Student: How does a nanobody grip a site where exposed strands offer both greasy side chains and polar backbone, with charged groups close by? The target is a DUF4189 domain-containing protein from Stenotrophomonas.

Target sequence: MGCAPIPGASSGGAAQQSPPPPPQPTGEWIKTWGGIAVSASTSDAGVSTGHRSKKEAERKAVSECAASGASDCKVSMTYFNQCVSWVIPSGRTGNGLSGIGTGPTPGDAERAAQGVCKNDKPGACAPVYANCTEPLFRKY

Starting nanobody: QVQLVETGGGLVQPGGSLRLSCTASGFTQLPLFLTWYRQAPGKQRELVAVITRNGDEKNYTDSVRGRFTISRDNTKNMVYLQMNSLKPEDTAVYYCNVFLRGSWGQGTQVTVSS

Tutor: It has to cover nonpolar surface while finding partners for any polar groups it buries. All structures and outcomes here are computed, with no experiment behind them. Numbering runs sequentially along each chain, without an antibody scheme. Each step tests a replacement in the current lead, initially the starting nanobody.

Student: Consider R53Y, in the binder's CDR2. Does it raise, lower, or preserve binding?

Tutor: It lowers predicted binding sharply. R53 forms a salt bridge with the target's helical E64 and hydrogen-bonds to its backbone. Tyrosine lacks the positive charge, which may be why the variant finds no reliable placement.

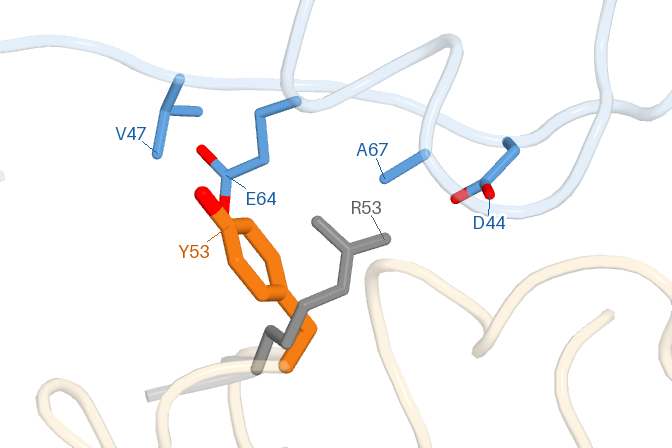
R53Y laid onto the earlier pose near E64 and A67, with the old side chain gray, the new one orange and target residues blue. Here and below, any dashes link polar atoms that lie close in one sampled model; the description keeps to bonds found in a majority of the models.

Student: In which direction does R53H push binding?

Tutor: Downward in the prediction, and the pose is uncertain. Histidine is shorter than arginine and mostly neutral, so it probably cannot sustain the pairing with the target's E64 either. R53 stays.

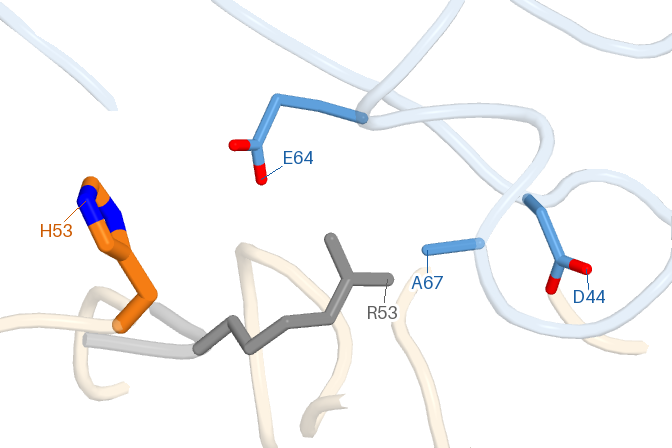
R53H near the target's D44, E64 and A67.

Student: Would P31S, in CDR1, be a step backward?

Tutor: Yes, modelled binding worsens. P31 rests against the target's D44, while the serine variant has no dependable pose. Proline restricts the backbone, so serine may leave the loop too loose.

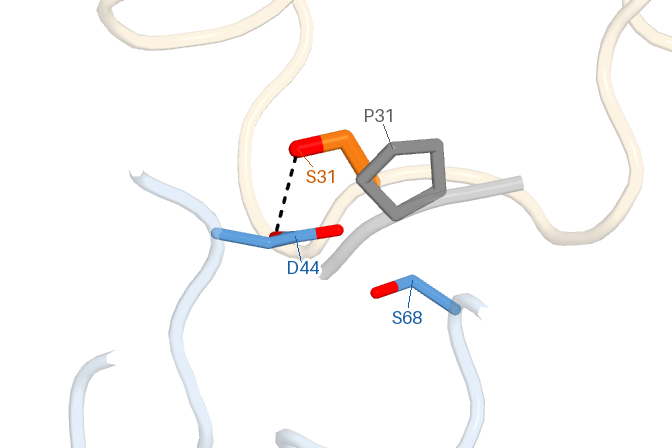
P31S beside the target's D44 and S68.

Student: Take P31L instead. Does binding rise, fall, or hold?

Tutor: It is predicted to fall steeply, with no trustworthy placement. Leucine offers more nonpolar surface to the target's D44 but lacks proline's ring, suggesting that shape matters more than greasiness here.

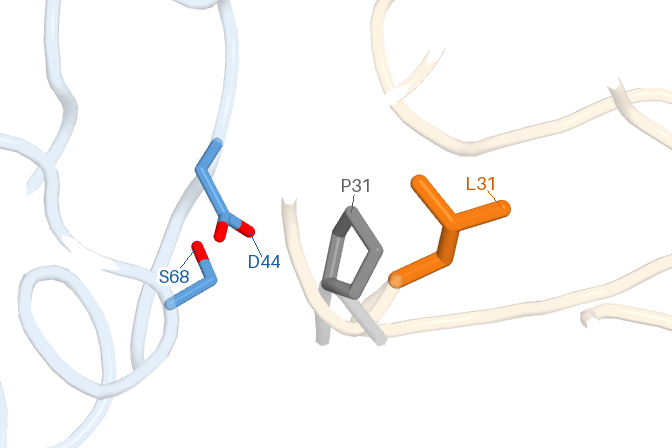
P31L beside the target's D44 and S68.

Student: Which way does R101H, in CDR3, move binding?

Tutor: Nowhere much, by the computation. R101 has no persistent target contact, and histidine only grazes the target's R92, so little seems at stake. The current lead keeps R101.

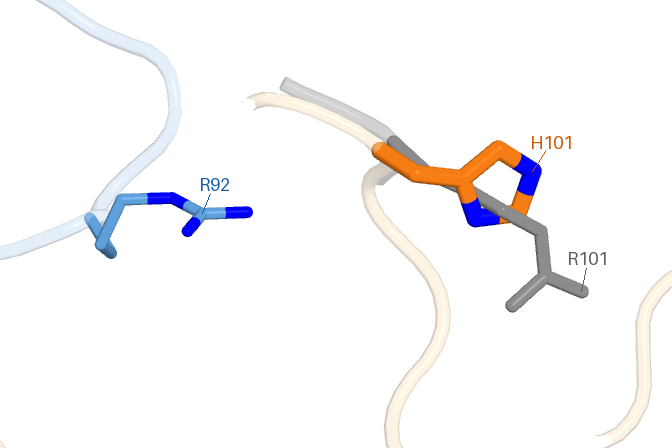
R101H near the target's R92.

Student: Would F33D, in CDR1, set the binder back?

Tutor: Yes, predicted binding worsens greatly. F33 lies against the target's A45, W86 and Y129, a largely nonpolar patch. Aspartate removes the ring and brings a charge that is costly to bury, plausibly explaining why no credible pose emerges.

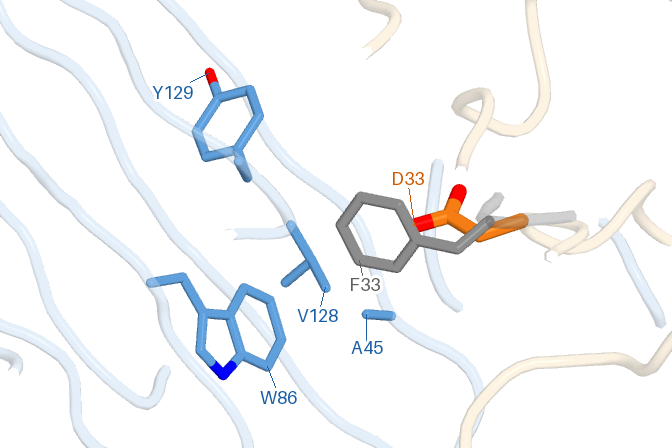
F33D laid onto the earlier pose by the target's A45, W86, V128 and Y129.

Student: Consider its neighbor, with L32S. Is binding raised, lowered, or preserved?

Tutor: Raised, in the model. L32 makes a backbone hydrogen bond to the target's D44 and covers A45, G46 and V47. Serine instead hydrogen-bonds to the backbone of the target's E64. Meanwhile, binder N59 settles against target V128, and binder L100 gains a backbone hydrogen bond to target R92. A smaller residue may let the whole interface seat better. The current lead now carries L32S.

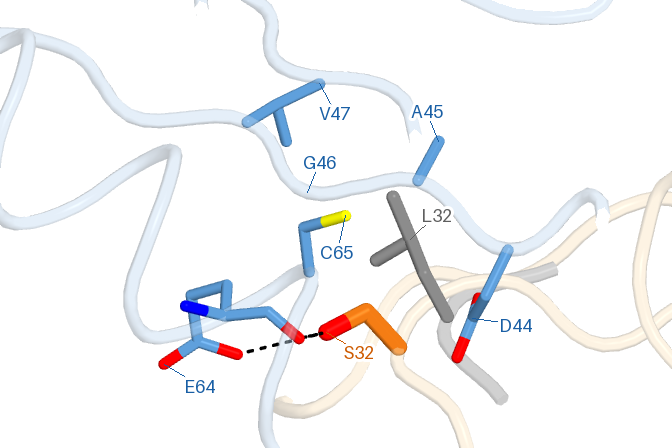
L32S among the target's D44, A45, G46, V47 and E64.

Student: In which direction does F33L take binding?

Tutor: Downward, as modelled. In the current lead, F33 spans the target's A45, G46, V47, W86 and Y129, whereas leucine reaches only V47. The binder shifts, gaining framework contacts around target V128 but losing the hold of Q29 and P31 on target A67 and S68. Nonpolar character alone seems insufficient.

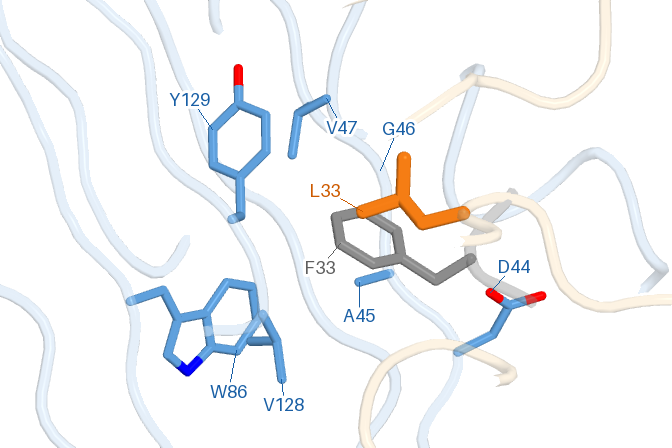
F33L facing the target's A45, V47, W86 and Y129.

Student: Would V50L, in CDR2, be a step backward?

Tutor: Yes, a large one in the prediction. V50 nestles against the target's V128, and with leucine the pose becomes unreliable. The space may be too tight for a longer, differently branched side chain.

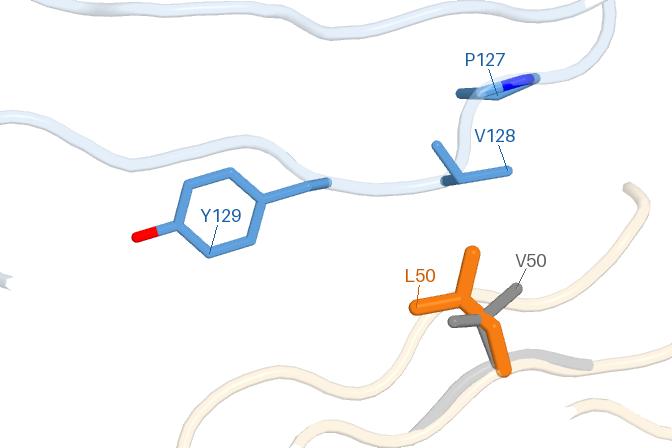
V50L laid onto the earlier pose by the target's P127, V128 and Y129.

Student: Take F27W, in CDR1. Does it strengthen, weaken, or preserve binding?

Tutor: It roughly preserves predicted binding. Either ring merely brushes the target's S68, so the larger one apparently finds nothing more to cover. F27 stays.

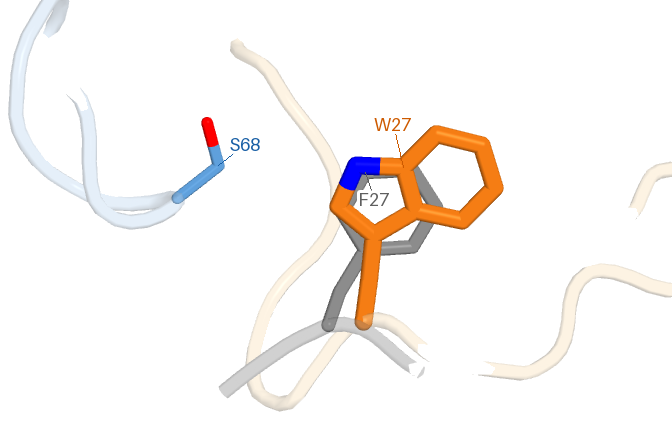
F27W near the target's S68.

Student: Where does P31K push binding?

Tutor: Far downward, by prediction. P31 now touches the target's D44 and S68. Lysine could in principle pair with that aspartate, but no convincing pose appears. As with serine and leucine, losing proline's constraint is a plausible cause.

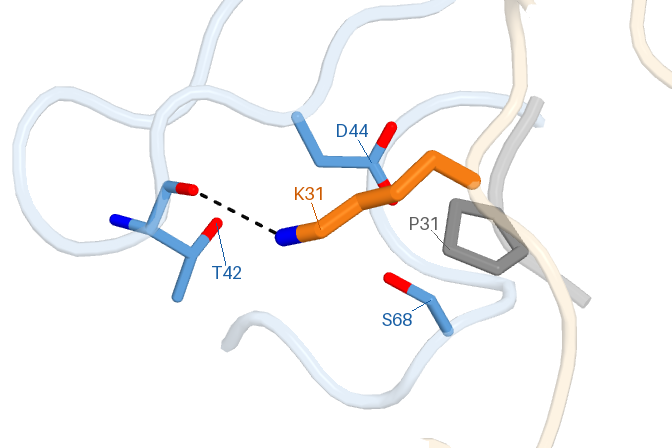
P31K near the target's T42, D44 and S68.

Student: Would N59I, in CDR2, cost the binder ground?

Tutor: No, it is a predicted step forward. N59 leans on the target's V128, while isoleucine extends across P127, V128 and Y129. A branched hydrocarbon probably suits this nonpolar stretch of strand better than an amide, even though binder F99 loses touch with target I88. N59I joins L32S in the current lead.

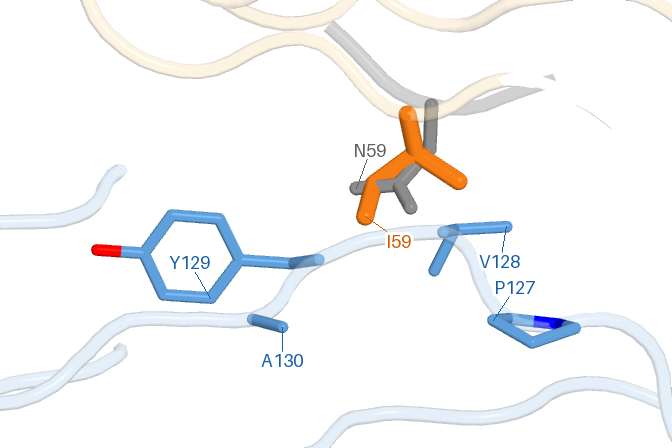
N59I along the target's P127, V128 and Y129.

Student: Consider F33V. Does binding go up, go down, or hold?

Tutor: It goes down heavily in the model. Of the target patch under F33, valine retains only V47. The pose shifts, with binder Q29 sliding from target A67 to S68, and binder S32 trading target E64 for D44. Valine appears too small to bridge to W86 and Y129.

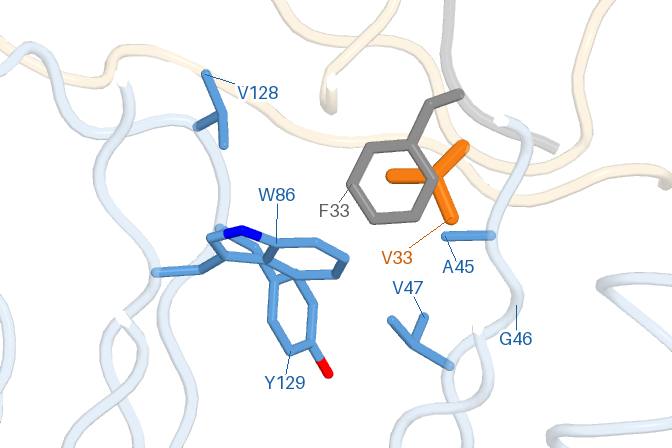
F33V facing the target's A45, V47, W86 and Y129.

Student: In which direction does E57Q, in CDR2, push binding?

Tutor: Nowhere; predicted binding stays about level. E57 lies on the target's Y129 and hydrogen-bonds to N131. Glutamine keeps only the Y129 contact, while binder S32 switches from target E64 to D44. The charge and the N131 bond look dispensable, but the current lead retains E57.

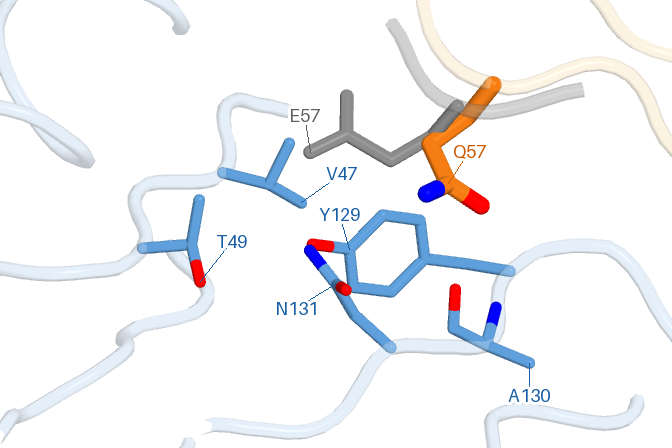
E57Q near the target's Y129 and N131.

Student: Would Q29L, in CDR1, be a step backward?

Tutor: Yes, computed binding worsens markedly, and no pose can be trusted. Q29 sits against A67 on the target's helix. Leucine would seem a reasonable partner for alanine, so the contacts do not explain this result.

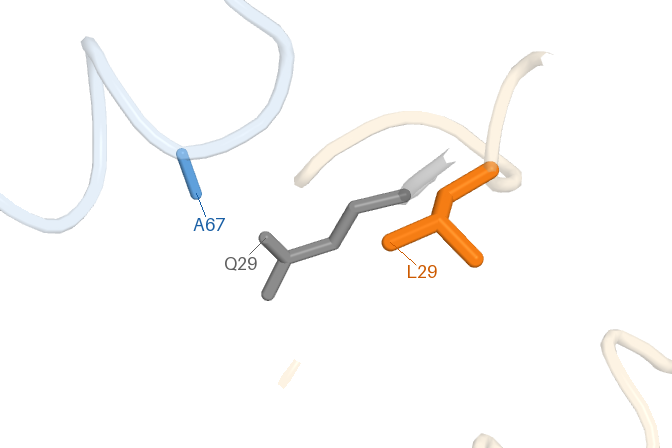
Q29L laid onto the earlier pose beside the target's A67.

Student: Take F33M. Does it raise, lower, or preserve binding?

Tutor: It lowers predicted binding greatly. Methionine keeps the target's A45, G46, V47 and Y129 but misses W86. The binder shifts, and despite new backbone hydrogen bonds, its Q29 and P31 lose their contacts. A flexible chain seems a poor substitute for a broad, flat ring.

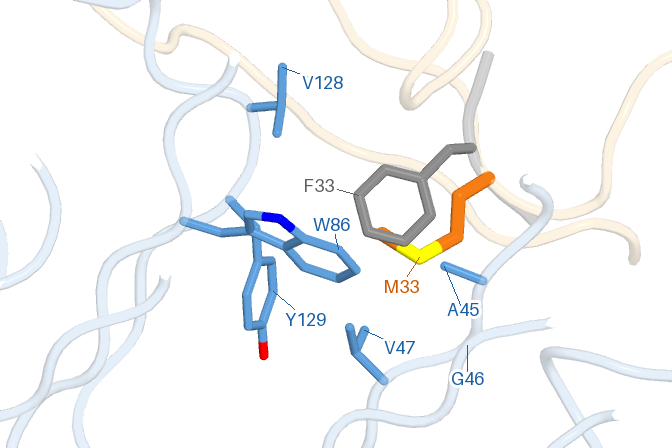
F33M facing the target's A45, V47, W86 and Y129.

Student: Which way does F99L, in CDR3, move binding?

Tutor: Upward, in the prediction. F99 touches the target's A45, W86 and V128. Leucine gives up A45, keeps the others and adds a backbone hydrogen bond to target R92. Binder S32 and F33 gain backbone hydrogen bonds with target D44, and S32 also bonds to the backbone of A45. Binder P31 loses its contacts, and S32 leaves target E64. Trimming the ring may let CDR1 approach the target's strand more closely. F99L enters the current lead.

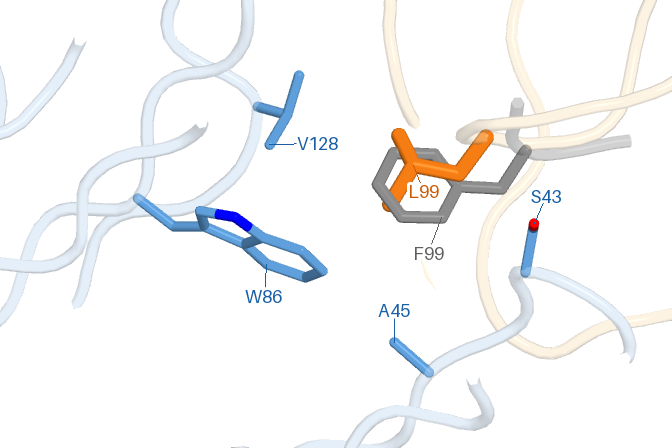
F99L among the target's S43, A45, W86 and V128.

Student: Which design comes out best overall?

Tutor: The one combining L32S, N59I and F99L. Its modelled interface is confident, and its predicted binding is far better than the starting nanobody's.

Final sequence: QVQLVETGGGLVQPGGSLRLSCTASGFTQLPSFLTWYRQAPGKQRELVAVITRNGDEKIYTDSVRGRFTISRDNTKNMVYLQMNSLKPEDTAVYYCNVLLRGSWGQGTQVTVSS

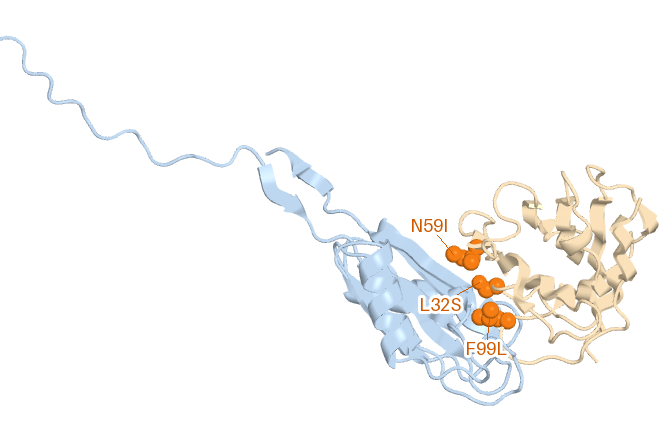
The final complex, with the target pale blue, the binder pale orange and side chains that differ from the start as orange spheres.

Student: So what does this target want from a binder?

Tutor: The predictions favor a well-fitted nonpolar center: binder F33 across target A45, V47, W86 and Y129, compact V50 against V128, I59 along P127 to Y129, and L99 on W86 and V128. Around it, they favor polar anchors: binder R53 paired with target E64, a small S32 bonding to D44 and A45, and CDR3 backbone hydrogen bonds to R92.

They also favor keeping binder Q29 and P31, although proline's value may lie in loop shape, since it ends without a steady contact. Binder positions 27, 57 and 101 tolerate the replacements tried, without predicted gain. The changes to avoid, on these predictions, are losing the ring at 33, the arginine at 53 or the proline at 31, and putting leucine at 29 or 50.